# Side-chain changes in a nanobody against a MerR family regulator

The target is a MerR family transcriptional regulator from Actinomycetes, possibly a single domain of it. Its site consists of helical surfaces and adjoining loops, largely nonpolar with some polar and charged residues.

Target sequence: MSPSDVDPTQGVYGISVAADLVGMDPQSLRLYERRGLLEPARSDGGTRRYSSDDLARLERIGHLLAAGLNLAGIAKVLQLETENARLRAELELAQAPDAAPTPRPTRRRRTD

Starting nanobody (VHH, 123 residues): EVQLVESGGGLVQAGGSLRLFCAASGFAVSKKVMSWLRQAPGKRREWVALIMLIGSTFYADSVKDRFTISRDNAKNTVSLQMNSLKPEDTAIYFCARQRLGVNVRDEDSVEYWGQGTQVTVSS

Computed backbone of the complex, before any changes:
Amino acid sequence: MSPSDVDPTQGVYGISVAADLVGMDPQSLRLYERRGLLEPARSDGGTRRYSSDDLARLERIGHLLAAGLNLAGIAKVLQLETENARLRAELELAQAPDAAPTPRPTRRRRTD
Amino acid sequence: EVQLVESGGGLVQAGGSLRLFCAASGFAVSKKVMSWLRQAPGKRREWVALIMLIGSTFYADSVKDRFTISRDNAKNTVSLQMNSLKPEDTAIYFCARQRLGVNVRDEDSVEYWGQGTQVTVSS
């Protein structure tokens, strides 16, 4: 099994490892969470666990810090980026010619 | 032990070029945020350039388009190519390893400093 089989939303990394991977101070990761910039998962014991998606978001925060934004500006940029991505996805769906939604093929197991 | 050793400073005529090198030991430059700062006589230390783990680079306005930060992961070095030098670029130049926090230009985010190398630009 290669590392690429890991669910990118699954929390794997502890705070110290995550901080090292993105070149940040671990205390800053807690601050970013308090400011709503990311929301890492918690283990059964309440310890923060960062996913690959969380690392990508931290890297984006780092780029915006290096560009000179403060945390309030970063929060706004991230919000706008998320809204932009959603609107673009909606636009692509609205421009799809006559495509009816295909029901998602899910095997539902009902335990009625 | 973490060490940063700068070299390549010297005396140069205005309009000339100089390349500074920073040899790092005790860690891989590819795994850290690396930067250059400088201190002119009688002035505060100022941030000059920064390179991110993924290779993105950022520059102070005063040196943008004249200076280029780069790194050589195989030699574990960071360098600063300085072109079109001006007398106001005269300073001691420091290589630094830092962690990002809330302000990238804050000296308090620097984990390790080199000893510095003198650059003198004559008019």

All structures and binding effects here are model predictions, and experiments might show otherwise. Residues are numbered sequentially along each chain, without an antibody numbering scheme. Each step starts from the best design so far.

## Step 1: R99->I

R99->I seems to hurt predicted binding and is set aside. In the binder's CDR3, R99 forms a salt bridge with target D20, hydrogen-bonds to the M24 backbone and lies against M24 and D25. Isoleucine cannot be placed reliably, and its side chain can make neither polar interaction, which probably explains the loss.

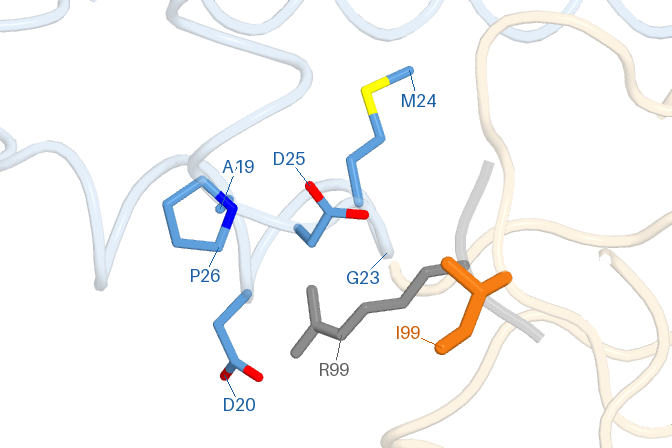
R99->I beside target D20, M24 and D25, with the old side chain gray, the new one orange and target residues blue. These views use one predicted model apiece and draw its polar contacts as dashes; some don't hold up in repeat predictions, and the text doesn't count them.

## Step 2: L53->G

Once L53->G is made, the binder is predicted to grip far more loosely than the best design so far, so leucine stays. L53 in CDR2 rests against target V22, whereas the glycine variant has no dependable pose. Lost nonpolar contact and a more flexible loop could both contribute.

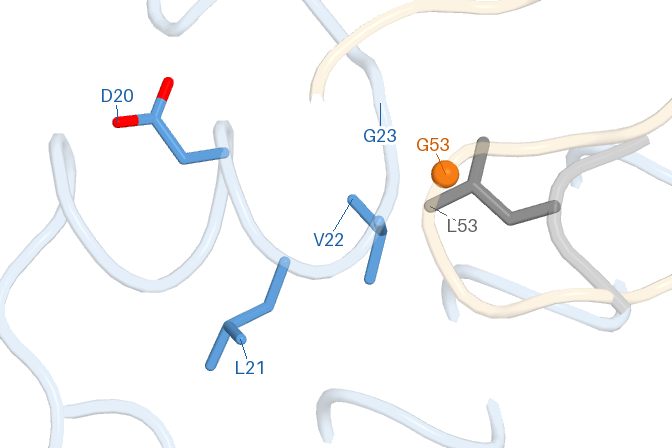
L53->G near target D20, L21, V22 and G23.

## Step 3: R99->K/L100->I

With R99->K/L100->I, the modelled binder grips the target better, and both changes are carried forward. Binder K99 still lies against target M24 and D25, but its salt bridge is to D25 instead of D20, and the hydrogen bond to M24 is gone. Binder I100 keeps leucine's packing on target M24 and G62 and its backbone hydrogen bond to G23, while losing the one to D25.

Elsewhere, binder R105 gains contact with target A67, while binder V33 leaves target G23 and binder G101 loses its hydrogen bond to target Y32. Neither change can be credited alone.

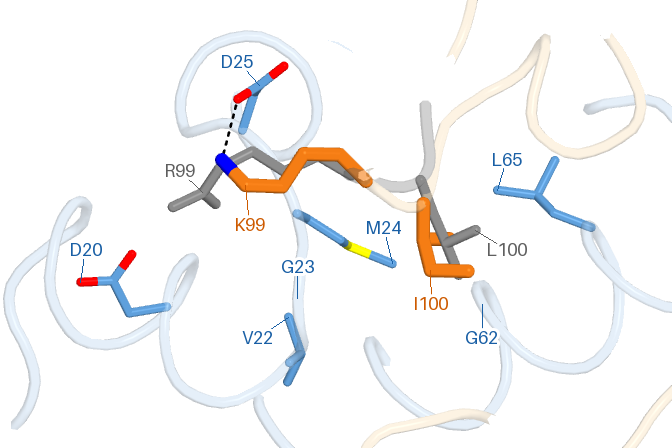
R99->K/L100->I with target D20, G23, M24, D25 and G62.

## Step 4: F58->N

F58->N appears to hurt computed binding severely and is dropped. The ring of F58 in CDR2 covers target H63, A66 and A67. Asparagine yields no reliable placement and is probably too small and polar for this alanine-rich helix face.

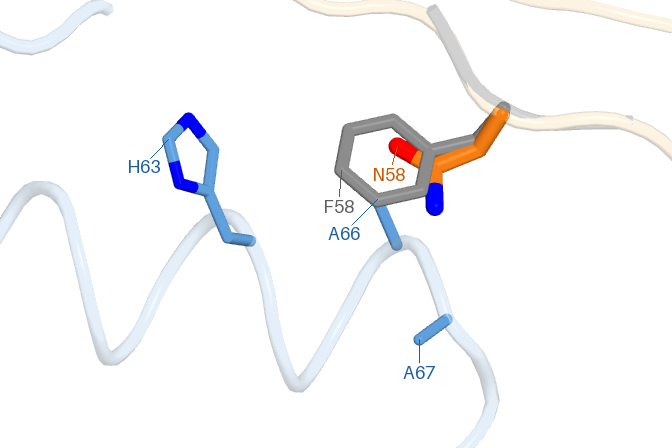
F58->N laid onto the earlier design's pose, beside target H63, A66 and A67.

## Step 5: M52->Y/V104->L

After M52->Y/V104->L, the expected grip is much looser than that of the best design so far, and neither change is kept. Binder M52 sits against target G62 and H63, and binder V104 against target L65. The larger replacements may crowd this helix, but the variant's pose is uncertain and their effects cannot be separated.

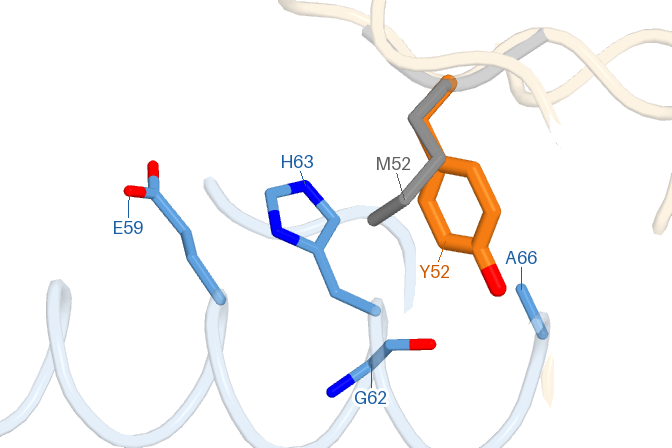
M52->Y laid onto the earlier design's pose, near target E59, G62, H63 and A66.

## Step 6: I100->N/R105->M

With I100->N/R105->M, the binder is predicted to grip far worse, so the pair is discarded. Binder I100 contacts target M24 and G62, while binder R105 hydrogen-bonds to the backbone of target A66 and A67 and rests on A67 and G68. Neither replacement is placed with confidence. Asparagine brings polarity to a nonpolar contact and methionine lacks arginine's hydrogen-bond donors, so either could be costly.

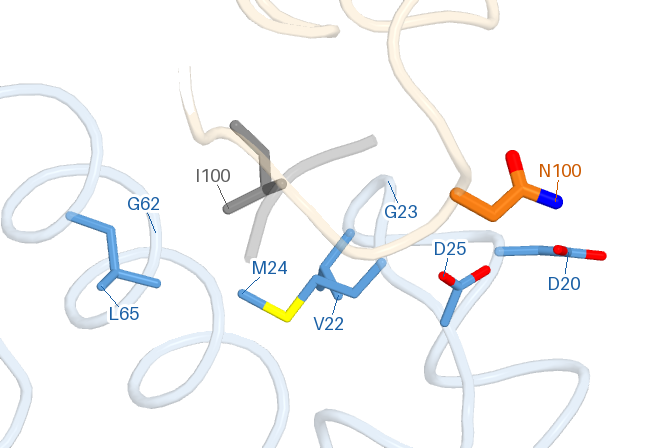
I100->N laid onto the earlier design's pose, among target G23, M24, G62 and L65.

## Step 7: M52->S/S56->L

M52->S/S56->L seems to hurt modelled binding badly and is not retained. Serine removes most of the side chain that binder M52 lays against target G62 and H63. Leucine removes the hydroxyl of binder S56, a residue that touches and hydrogen-bonds to H63. No dependable pose results, perhaps because both changes undermine the same patch.

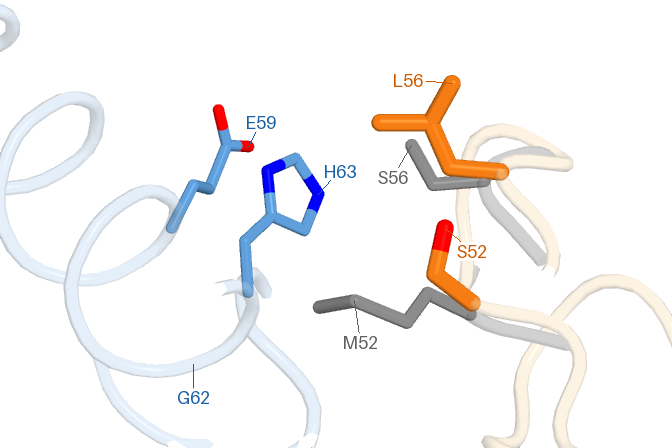
M52->S/S56->L laid onto the earlier design's pose, beside target E59, G62 and H63.

## Step 8: V102->D

Once V102->D is made, the computed grip is far looser than that of the best design so far, and valine stays. V102 in CDR3 makes a hydrophobic contact with target L71. Aspartate's position is uncertain, but stripping water from a carboxylate beside leucine is likely to be unfavorable.

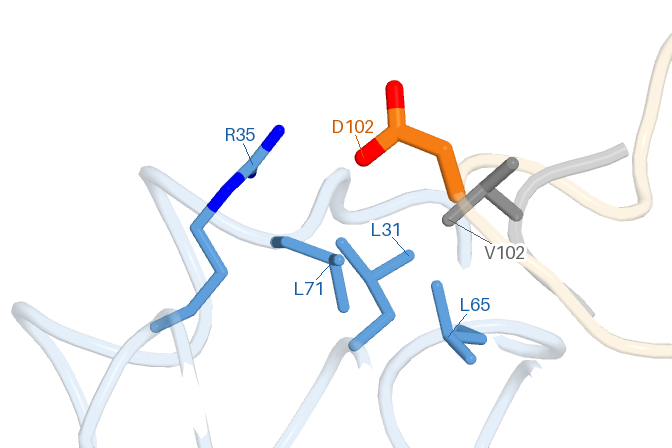
V102->D near target L31, R35, L65 and L71.

## Step 9: R105->W

With R105->W, the binder is expected to grip much worse, so arginine remains. Binder R105 hydrogen-bonds to the backbone of target A66 and A67 at a helix end, where exposed carbonyls generally suit a positive donor. Tryptophan has no reliable placement, and its rigid, neutral ring probably cannot reproduce that arrangement.

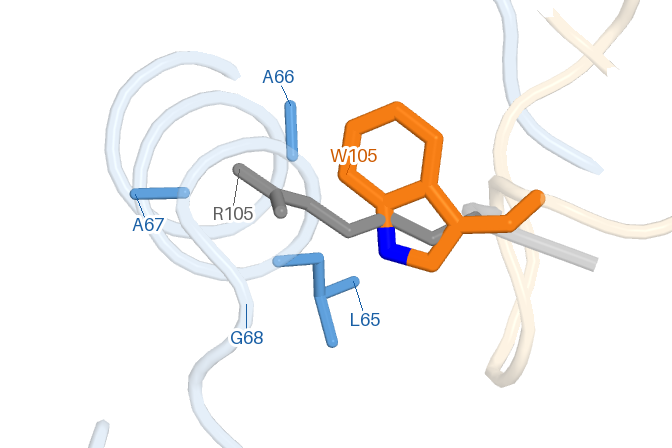
R105->W beside target L65, A66, A67 and G68.

## Step 10: L53->N/R105->Y

L53->N/R105->Y appears to hurt predicted binding greatly and is rejected. Binder L53 only grazes target D20, L21 and G23 in this background, and N53 adds a hydrogen bond to the L21 backbone. Binder Y105 touches target A66 and bonds to its backbone, but lacks arginine's contacts with A67 and G68. Binder S56 also loses its bond to target H63. The new hydrogen bond apparently cannot offset these losses, though either change may contribute.

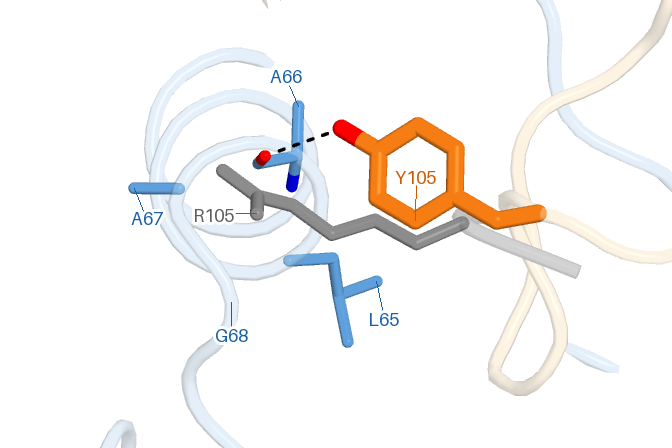
R105->Y beside target L65, A66, A67 and G68.

## Step 11: I54->L/F58->N

After I54->L/F58->N, the modelled binder holds on far more loosely than the best design so far, and the pair is dropped. Binder I54 only brushes target E59 and H63, whereas binder F58 covers H63, A66 and A67. The variant has no trustworthy pose. Step 4 suggests that losing the ring is enough to explain this, leaving the effect of I54->L unknown.

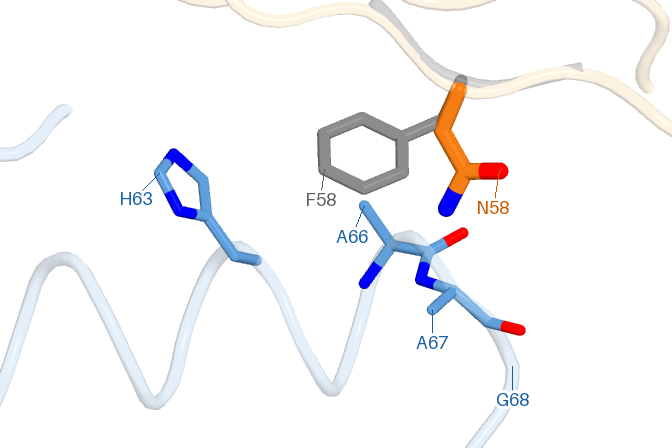
F58->N laid onto the earlier design's pose, near target H63, A66, A67 and G68.

## Step 12: I100->Y

With I100->Y, the binder is predicted to grip better, and this becomes the best design so far. Tyrosine keeps the packing on target M24 and G62 and extends it to G23 and L65. A backbone hydrogen bond to target S28 replaces the one to G23.

Binder L50 and M52 gain contact with target A66, and binder L53 with target V22. Binder S56 loses its bond to target H63, and binder K99 leaves target M24. The broad ring plausibly bridges the target's loop and helix more fully, using space beside the two glycines.

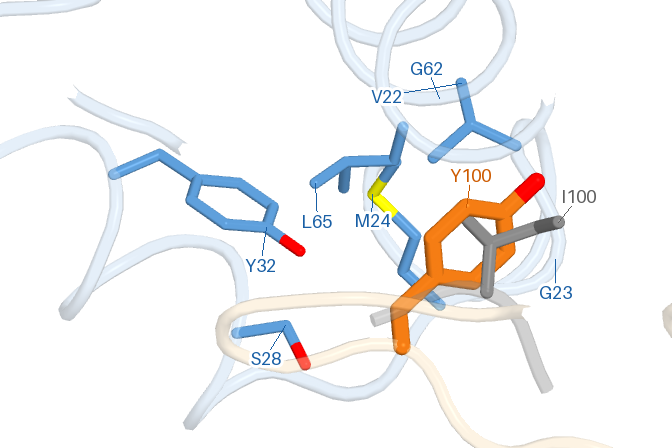
I100->Y among target G23, M24, S28, G62 and L65.

## Step 13: V104->M

V104->M seems to hurt computed binding, so valine is kept. Both side chains contact target L65 and A66, while binder L53 loses its contact with target V22. The longer side chain gains no new partner, but the contacts do not clearly explain the decline.

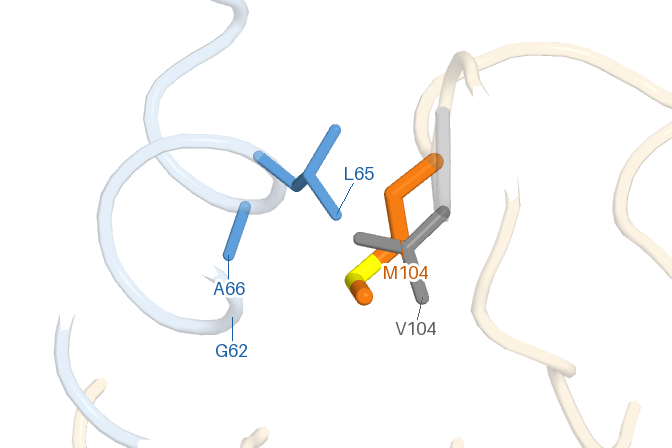
V104->M beside target G62, L65 and A66.

## Step 14: Y100->I/E107->D

Once Y100->I/E107->D is made, the predicted grip is far looser than that of the best design so far, and neither change is kept. Binder I100 still touches target M24, G62 and L65, but its backbone bonds to G23 instead of S28. Binder L50 and M52 leave target A66, and binder G101 loses a bond to target Y32 that is present in the tyrosine design.

Neither acidic residue at binder position 107 contacts the target steadily. Step 12 points to tyrosine's removal as a cause, although an indirect cost of E107->D remains possible.

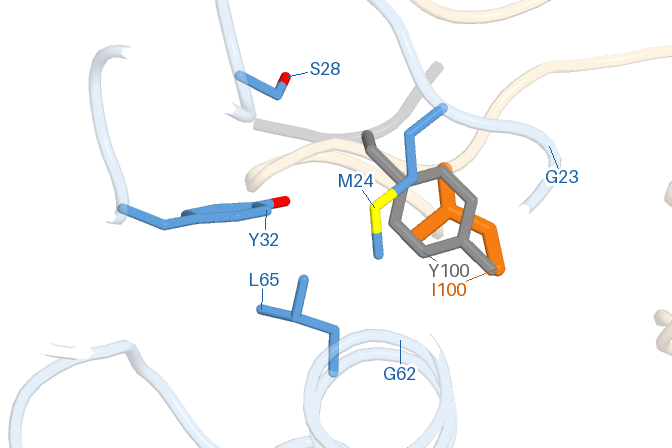
Y100->I among target G23, M24, S28, Y32, G62 and L65.

## Step 15: K31->P

With K31->P, the modelled binder grips worse, and lysine stays. Either residue at this CDR1 position only skims target G23, so the contacts offer no explanation. Proline may restrict the loop's shape.

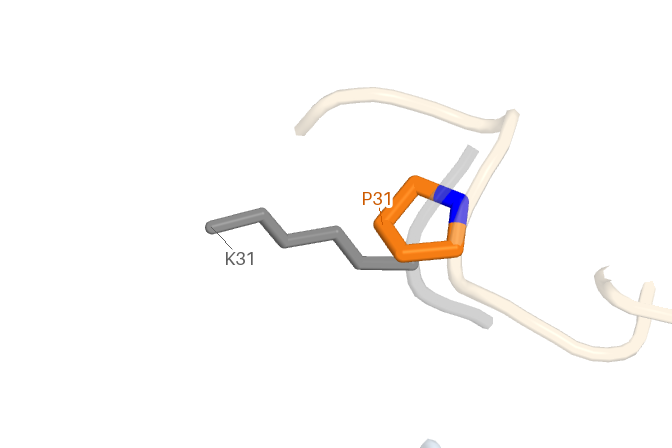
K31->P, with no target residue close enough to be drawn.

## Step 16: K99->R

K99->R seems to help predicted binding and is carried forward. Both residues make only marginal contact with target D25, and binder L53 loses its packing on target V22. These contacts do not account for the gain.

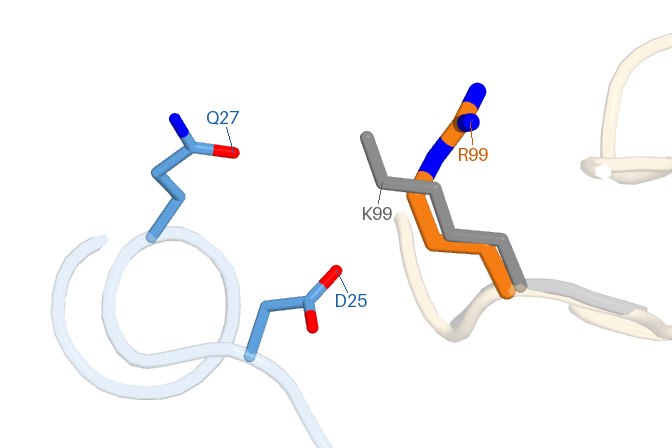
K99->R near target D25 and Q27.

## The final design: L100->Y

The best design overall comes from step 16: EVQLVESGGGLVQAGGSLRLFCAASGFAVSKKVMSWLRQAPGKRREWVALIMLIGSTFYADSVKDRFTISRDNAKNTVSLQMNSLKPEDTAIYFCARQRYGVNVRDEDSVEYWGQGTQVTVSS

Because position 99 returns to arginine, this design differs from the start only by L100->Y. It is predicted to bind far better than the start, and its interface is modelled with confidence.

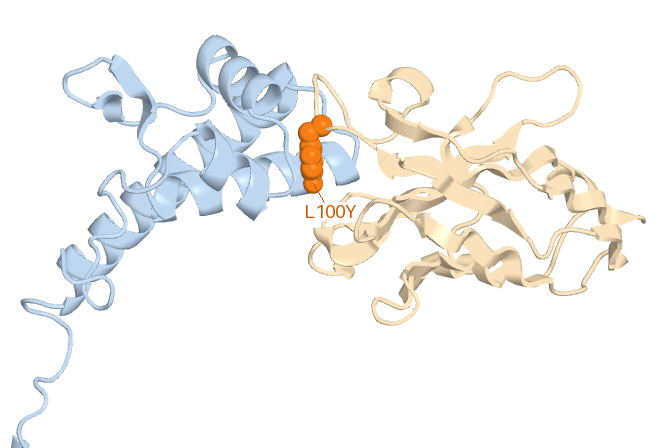
The whole final complex, with the target pale blue, the binder pale orange and the changed side chain, Y100, as orange spheres.

## What this target wants from a binder

The predictions favor two aromatic anchors on the binder. Y100 spans target G23, M24, G62 and L65, outperforming leucine and isoleucine, while F58 covers target H63, A66 and A67. Nonpolar binder side chains surround them: L50 and M52 on the target helix around A66, L53 by target V22 and G23, V102 on target L71, and a compact V104 on target L65 and A66.

Among the binder's polar residues, the predictions favor arginine at 105, bonding to the backbone of target A66 and A67, and arginine at 99, near target D25. The binder backbone at 100 and 101 adds hydrogen bonds to target S28 and Y32.

Single changes argue against glycine at binder position 53, asparagine at 58, aspartate at 102, isoleucine at 99, methionine at 104, tryptophan at 105 and proline at 31. Replacing binder M52 also looks unfavorable, although that evidence comes only from paired changes.